# Interface mutations in a nanobody designed against YoeB

The target was a putative mRNA interferase, YoeB, from Bacteroidota: MGRYSVTVTDKAKKDLSYLHKSGGKSLLKRIERIFEELGENPYSGIGKPEQLKNNLAGLWSRRIDKKHRLVYQIIEQTVTVVVIAARGHYDDK

The starting binder was a 124-residue nanobody (VHH): EVQLVESGGGLVQPGGSLRLSCAASGFTFTIQSIIGWVRRAPGKGEELVARLSILLDYTSYADSVKGRFTISADISKNTAYLQMNSLRVEDTAVYYCARLSISRDSGSDVIDYWGQGTLVTVSS

Folding the sequences together gives this model.
Amino acid sequence: MGRYSVTVTDKAKKDLSYLHKSGGKSLLKRIERIFEELGENPYSGIGKPEQLKNNLAGLWSRRIDKKHRLVYQIIEQTVTVVVIAARGHYDDK
Amino acid sequence: EVQLVESGGGLVQPGGSLRLSCAASGFTFTIQSIIGWVRRAPGKGEELVARLSILLDYTSYADSVKGRFTISADISKNTAYLQMNSLRVEDTAVYYCARLSISRDSGSDVIDYWGQGTLVTVSS
Repeated sequence: MGRYSVTVTDKAKKDLSYLHKSGGKSLLKRIERIFEELGENPYSGIGKPEQLKNNLAGLWSRRIDKKHRLVYQIIEQTVTVVVIAARGHYDDK
Repeated sequence: EVQLVESGGGLVQPGGSLRLSCAASGFTFTIQSIIGWVRRAPGKGEELVARLSILLDYTSYADSVKGRFTISADISKNTAYLQMNSLRVEDTAVYYCARLSISRDSGSDVIDYWGQGTLVTVSS
């Protein structure tokens, strides 16, 4: 399958559940696509993968849609991607 | 080698129930896995009757089976299931377990792998 194990935190599960209930089919398919890419190669793919800076250094982000981003950590030691949140563009609290 | 092996088919009377199992080997179902059940009846081509996104905990069904069929998976057993209730003669088909992915070009479901199938016959 893919080379990376993909896991999600409890927060990420809640965030994804919310998006599933409020989003359309194209959003859900995009989320599914992104997760396939995280397992295959977390460094490239749709949604402009980019490393975050400052207090979030070491984390990565991908755009899910205009309002939401997927935030994740790539742990090369265990070949694992940990999806931490799926949150709004300006809802960082 | 990658395999999906279906079981649980057989002969059943209308109104009866069957539970199909799909054991995966050569790969592991994961949270990002998308699982489908596809059926082929003579002369009708392929119909995706049930789809499960494990990540989103979301199921969808063809209108022809909605309310009667239930897809599920047990990741710890690397197995998917299709519970079929209130079976009708028109449900007679070979049922295939499938692993799905999302086409980059069209955004449609693509069947990556499917098994050998298990025959379900509904007849009085």

The site combined a helical face of the target with a neighboring strand. It offered hydrophobic side chains (Val6, Val8, Leu16, Leu28, Phe35) beside charged ones (Lys29, Glu32, Arg33, Glu36, Glu37). Residues are numbered sequentially along each chain, not by an antibody scheme.

Each design was made from, and compared with, the best so far, called the working design. All structures and binding effects were computed, and would need to be confirmed by experiment.

## Design 1: Tyr58Val/Ile102Val

In the starting binder, Tyr58 of CDR2 lay against target His20, and Ile102 of CDR3 made a backbone hydrogen bond to target Glu36. After Tyr58Val/Ile102Val, the binder was predicted to bind more tightly, and this became the working design.

Val58 touched target Leu28 as well as His20. Val102 kept its hydrogen bond, added another to target Arg33, and rested against Lys29 and Arg33. The smaller side chains may have let the loops settle closer, although neither mutation was tested alone.

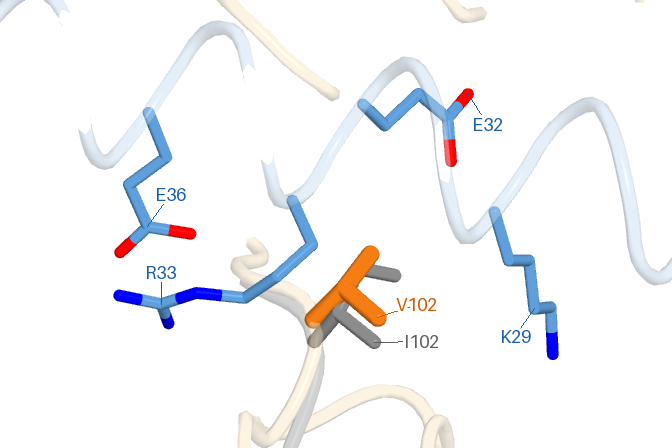
Ile102Val, with the old side chain in gray, the new one in orange, and target Lys29, Glu32, Arg33 and Glu36 in blue. Dashes in these pictures mark polar contacts in a single prediction; the description keeps to bonds found in a majority of the models.

## Design 2: Ser53Asp

Ser53 in CDR2 was hydrogen-bonded to target Glu32. The Ser53Asp variant's predicted engagement with the target faded sharply, and it was discarded. No reliable complex emerged, plausibly because aspartate replaced a hydrogen-bond donor with a negative charge facing another carboxylate.

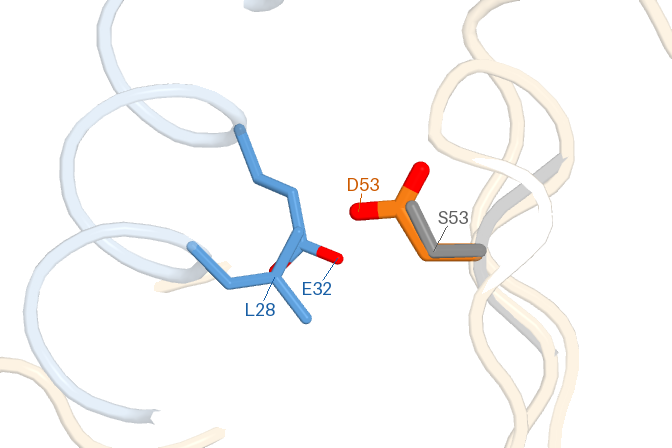
Ser53Asp laid onto the earlier pose, with target Leu28 and Glu32.

## Design 3: Gln32Ile/Val58Gln

Gln32 in CDR1 touched target Val6 and Phe35 and hydrogen-bonded to the Phe35 backbone, while binder Val58 contacted target His20 and Leu28. Gln32Ile/Val58Gln was expected to impair binding severely and was dropped.

The binder could not be placed with confidence. Isoleucine cannot form a side-chain hydrogen bond, and glutamine brought a polar group to a largely nonpolar contact, so either could have been responsible.

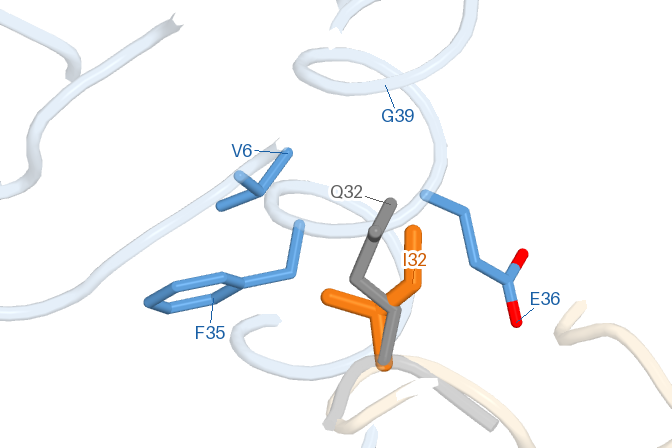
Gln32Ile with target Val6, Phe35, Glu36 and Gly39.

## Design 4: Ile34His/Leu56Ser

Ile34 in CDR1 rested on target Glu32, and Leu56 in CDR2 on target Leu16 and His20. Our calculations indicated that Ile34His/Leu56Ser strongly disfavored complex formation, and it was set aside. The binding geometry was uncertain. Serine probably gave up leucine's hydrophobic packing, but the histidine's share could not be separated.

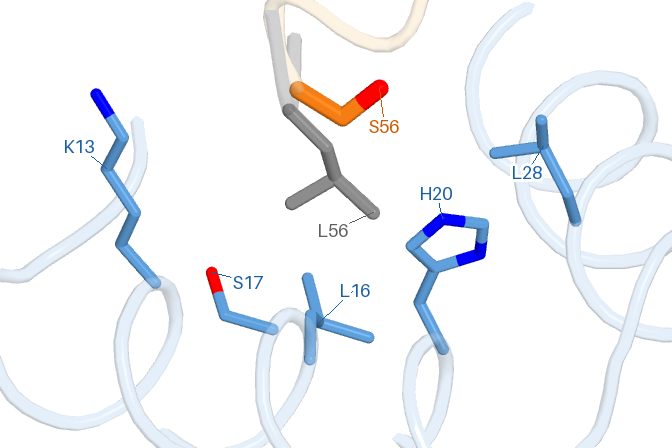
Leu56Ser laid onto the earlier pose, near target Leu16, His20 and Leu28.

## Design 5: Ile31Leu

Binder Ile31, in CDR1, lay along the target strand at Val6, Thr7 and Val8. Ile31Leu was predicted to leave complex formation essentially unaffected, so the working design stood.

Leucine touched target Val8 and Phe35, while the hydrogen bonds from binder Gln32 to target Phe35 and from binder Val102 to target Glu36 disappeared. The new hydrophobic contact may have offset these losses.

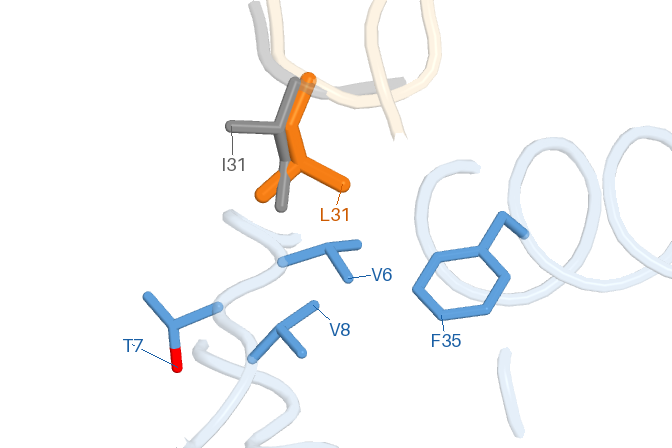
Ile31Leu with target Val6, Thr7, Val8 and Phe35.

## Design 6: Ser101Arg/Arg104Trp

In CDR3, Ser101 grazed target Glu36, while Arg104 formed a salt bridge with target Glu37 and lay against the similarly charged Arg33. With Ser101Arg/Arg104Trp introduced, binding was expected to weaken, and the pair was not kept.

Arg101 contacted target Glu36 without forming a salt bridge, and Trp104 touched only target Arg33. Losing the Glu37 bridge, along with binder Val102's hydrogen bond to Glu36, may have outweighed any relief from charge repulsion.

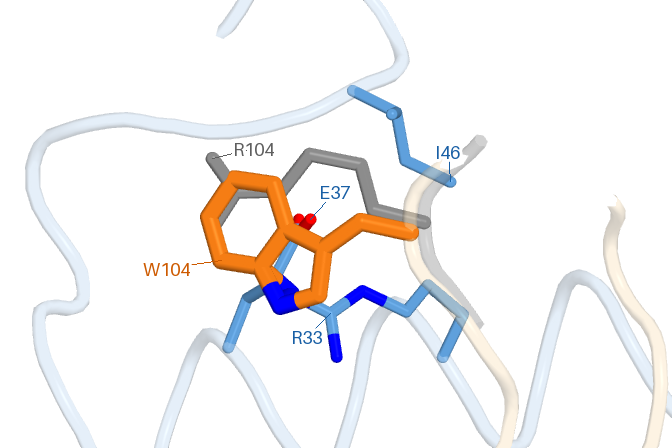
Arg104Trp with target Arg33, Glu37 and Ile46.

## Design 7: Gln32Ala

Binder Gln32 spanned target Val6 and Phe35 and bonded to the latter's backbone. After Gln32Ala, the binder was predicted to bind more loosely, so glutamine stayed. Alanine still touched Phe35 but lost both Val6 and the hydrogen bond, suggesting that glutamine's reach and its amide were useful here.

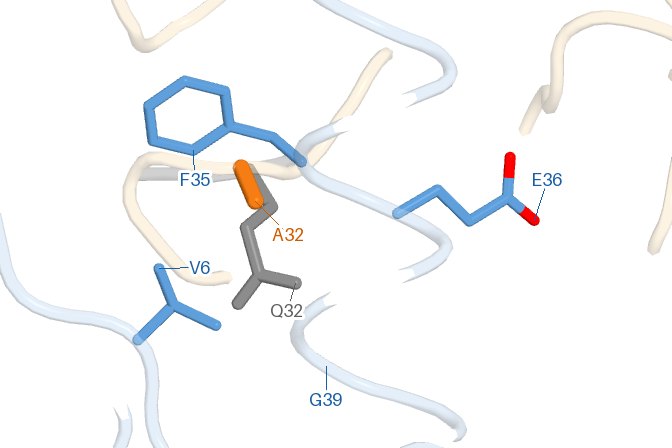
Gln32Ala with target Val6, Phe35, Glu36 and Gly39.

## Design 8: Val58Phe/Arg104Lys

Binder Val58 sat against target His20 and Leu28, and binder Arg104 touched target Arg33 and paired with Glu37. The Val58Phe/Arg104Lys variant's modelled engagement fell steeply, and it was rejected.

Phe58 additionally reached target Ile31 and Glu32, while Lys104 kept the Arg33 contact but no salt bridge. Elsewhere, binder Gln32 gained target Glu36, but binder Ile31 left target Thr7 and Val8, and binder Leu56 left target His20. The ring may have displaced its neighbors, though the missing bridge could also have mattered.

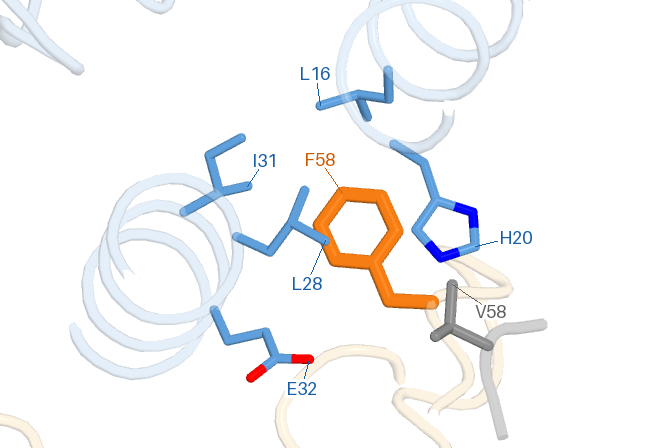
Val58Phe with target Leu16, His20, Leu28, Ile31 and Glu32.

## Design 9: Gln32Lys/Ser101Tyr

Binder Gln32 engaged target Val6 and Phe35, whereas binder Ser101 only brushed target Glu36. Gln32Lys/Ser101Tyr was predicted to impair binding greatly and was abandoned. No dependable arrangement was found. Lysine may not have reproduced the amide's hydrogen bond, or tyrosine may have crowded CDR3.

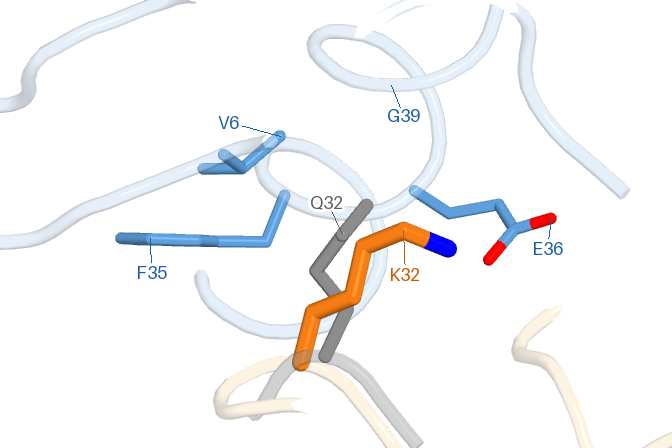
Gln32Lys with target Val6, Phe35, Glu36 and Gly39.

## Design 10: Gln32Leu/Arg104Tyr

Both binder residues made polar links, Gln32 to the backbone of target Phe35 and Arg104 to target Glu37. Our calculations indicated that Gln32Leu/Arg104Tyr heavily disfavored complex formation, leaving the working design unchanged. New contacts could not be assigned, but leucine lacks the amide and tyrosine the charge, so both links were probably lost.

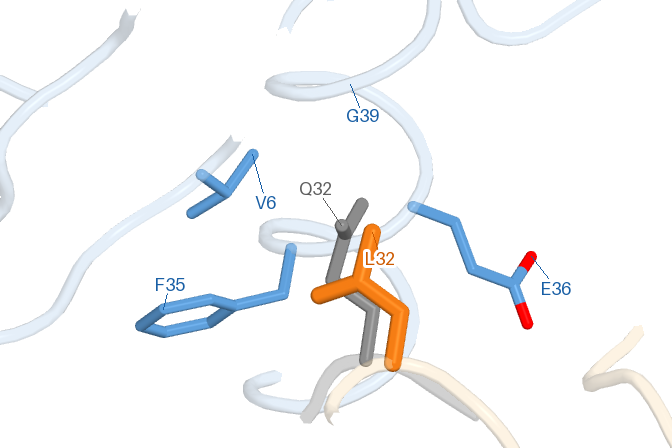
Gln32Leu with target Val6, Phe35, Glu36 and Gly39.

## Design 11: Arg51Tyr/Ser53Thr

Two CDR2 residues converged on target Glu32, Arg51 through a salt bridge and Ser53 through a hydrogen bond. Arg51Tyr/Ser53Thr was expected to disfavor complex formation strongly and was not adopted. It gave no trustworthy pose. Since threonine retains a hydroxyl, the lost charge seemed the likelier cause, though this pair could not establish that.

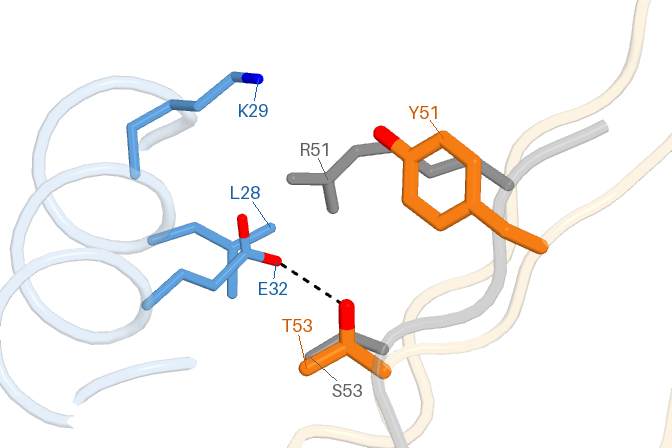
Arg51Tyr/Ser53Thr with target Leu28, Lys29 and Glu32.

## Design 12: Ser53Asn/Leu55Val

In CDR2, Ser53 bonded to target Glu32, and Leu55 leaned on target Phe35. With Ser53Asn/Leu55Val introduced, predicted binding weakened, and neither mutation was retained.

Asn53 preserved the hydrogen bond and pressed against Glu32, while Val55 touched target Val8 and Phe35. However, binder Gln32 and Val102 lost their hydrogen bonds to target Phe35 and Glu36, respectively, and binder Leu56 lost target His20. Target Glu32 now met binder Val102 but also lay near the binder's acidic Asp109. The cost appeared to lie in these surrounding changes.

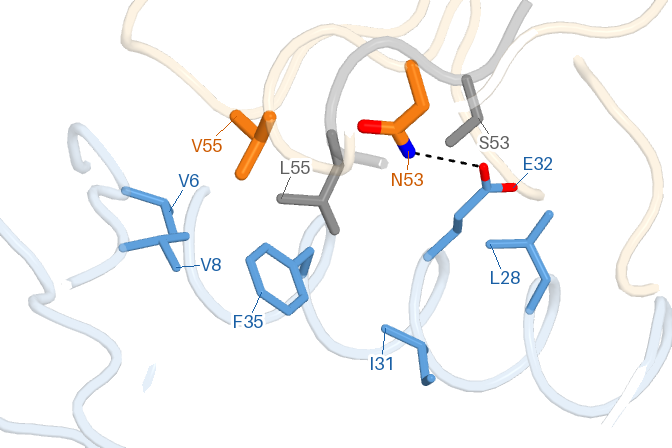
Ser53Asn/Leu55Val with target Val8, Leu28, Glu32 and Phe35.

## Design 13: Ile34His/Ser53Arg

Binder Ile34 and Ser53 both met target Glu32, by packing and hydrogen bonding respectively. After Ile34His/Ser53Arg, the binder was predicted to bind far more loosely, and the variant was dropped. Its placement was unresolved. Although arginine complements glutamate in charge, it may have been too large for serine's space, and histidine may have contributed.

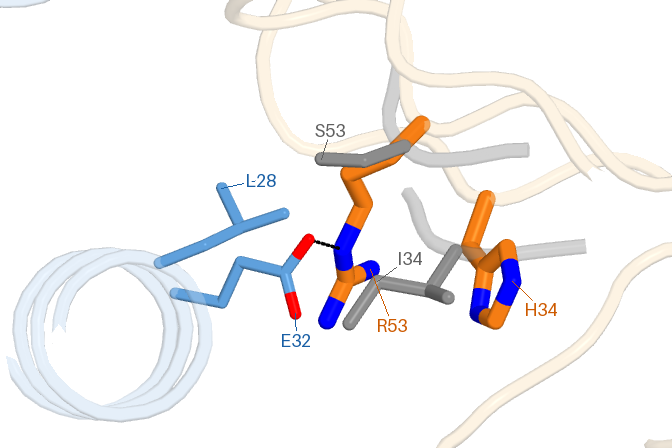
Ile34His/Ser53Arg with target Leu28 and Glu32.

## Design 14: Arg51Tyr

Binder Arg51, the salt-bridge partner of target Glu32, was here changed alone. The Arg51Tyr variant's computed engagement dropped drastically, so arginine remained. No credible complex was obtained. This mutation was thus sufficient for a large loss without Ser53Thr, consistent with the salt bridge anchoring CDR2.

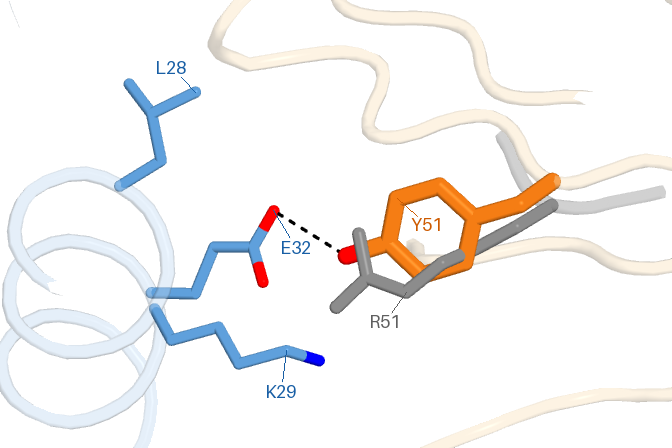
Arg51Tyr with target Leu28, Lys29 and Glu32.

## Design 15: Gln32Tyr/Ser53His

Binder Gln32 and Ser53 were hydrogen-bonded to target Phe35 and Glu32, respectively. Gln32Tyr/Ser53His was expected to impair binding and was passed over.

Tyr32 found no steady partner, His53 touched Glu32 without a hydrogen bond, and the binder shifted. Its Thr30 gained hydrogen bonds to target Ser5 and Val6, its Ile31 moved from target Thr7 and Val8 to Ser5, and its Ile34 left Glu32. The new strand contacts apparently did not repay the losses.

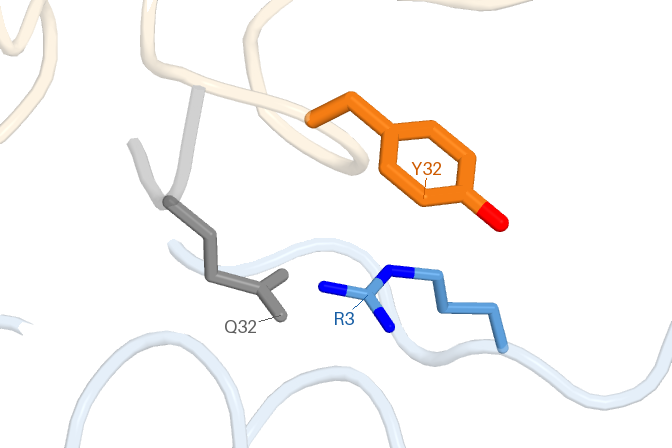
Gln32Tyr with target Arg3, the old binder laid onto the new pose.

## Design 16: Ile34Lys

Ile34 in CDR1 lay against target Glu32. Our calculations indicated that Ile34Lys favored complex formation, and the variant became the working design.

Lys34 maintained the Glu32 contact and extended to target Glu36, forming a salt bridge. Lysine probably suited this acidic patch because its hydrocarbon stem could pack as isoleucine had while its tip supplied an opposite charge. Histidine, tried here only in pairs, is shorter and mostly neutral.

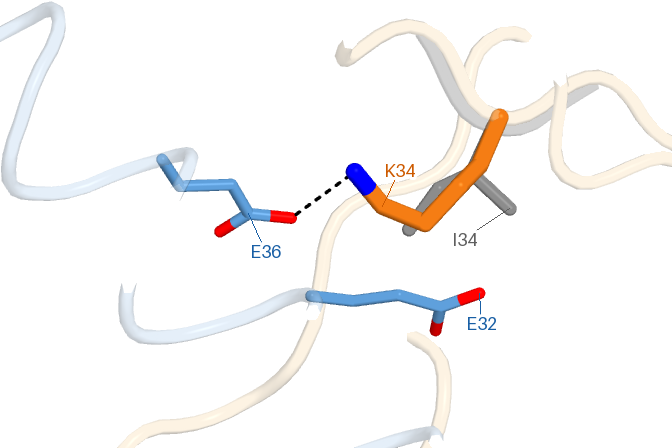
Ile34Lys with target Glu32 and Glu36.

## Design 17: Phe27Val/Leu56Ile

Phe27 in CDR1 made marginal contact with target Met1, and binder Leu56 nestled against target Leu16 and His20. Phe27Val/Leu56Ile was predicted to disfavor complex formation severely and was discarded.

Without a reliable pose, contacts could not explain the result. Isoleucine's branching near the backbone may have fitted the helix poorly, or Phe27 may have supported the shape of CDR1.

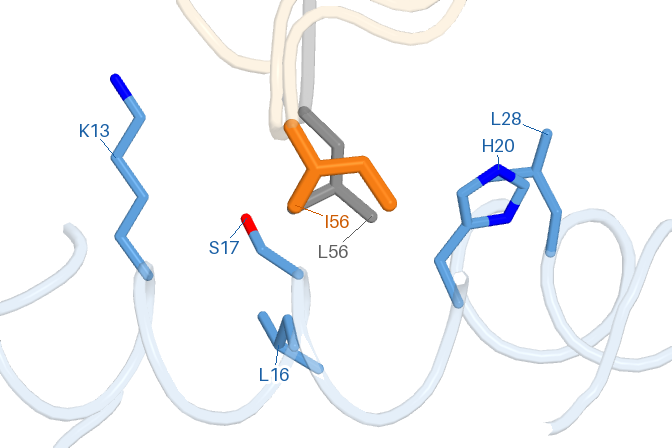
Leu56Ile near target Leu16, His20 and Leu28.

## Design 18: Gln32Ala

With Lys34 in place, binder Gln32 still touched target Val6 and Phe35 and bonded to the Phe35 backbone. When Gln32Ala was introduced into this background, binding was expected to weaken greatly, and glutamine was kept. This time no convincing complex formed, again suggesting that alanine could not replace those interactions. The contacts did not explain why the penalty was larger than before.

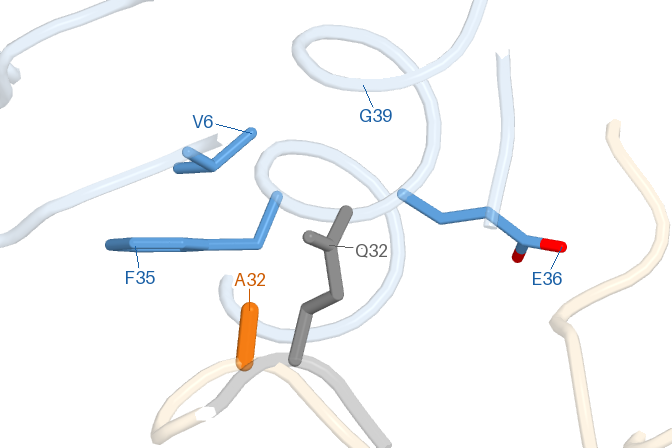
Gln32Ala with target Val6, Phe35, Glu36 and Gly39.

## Final design: Ile34Lys/Tyr58Val/Ile102Val

Design 16 was the best overall. It was predicted to bind far better than the starting nanobody, although confidence in its interface was only moderate.

Its sequence was: EVQLVESGGGLVQPGGSLRLSCAASGFTFTIQSKIGWVRRAPGKGEELVARLSILLDVTSYADSVKGRFTISADISKNTAYLQMNSLRVEDTAVYYCARLSVSRDSGSDVIDYWGQGTLVTVSS

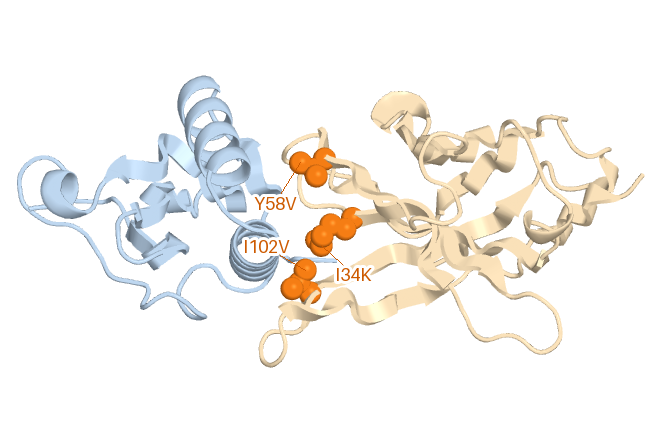
The final complex, with the target in pale blue, the binder in pale orange, and side chains that differ from the start as orange spheres.

## What the predictions favored against YoeB

The predictions favored positive side chains facing the target's acidic helix, with binder Arg51 paired to Glu32 and binder Lys34 to Glu36. A small hydrogen-bond donor, binder Ser53, also held Glu32, and binder Asp109 complemented target Lys29. Glutamine was preferred at binder position 32, where it combined packing with a hydrogen bond to the target backbone.

Aliphatic binder residues surrounded these links: Ile31 (or leucine) on the strand, Leu55 on target Phe35, and Leu56 on target Leu16 and His20. Valines at binder positions 58 and 102 were favored as a pair. Binder Arg104 ended against target Arg33 and Ile46, without its earlier salt bridge.

Single mutations argued against alanine at binder position 32, tyrosine at 51 and aspartate at 53. Paired mutations argued, less conclusively, against larger side chains at 53 or 58 and against replacing Leu56 or Arg104. Overall, the predictions favored new contacts that left the existing hydrogen bonds intact.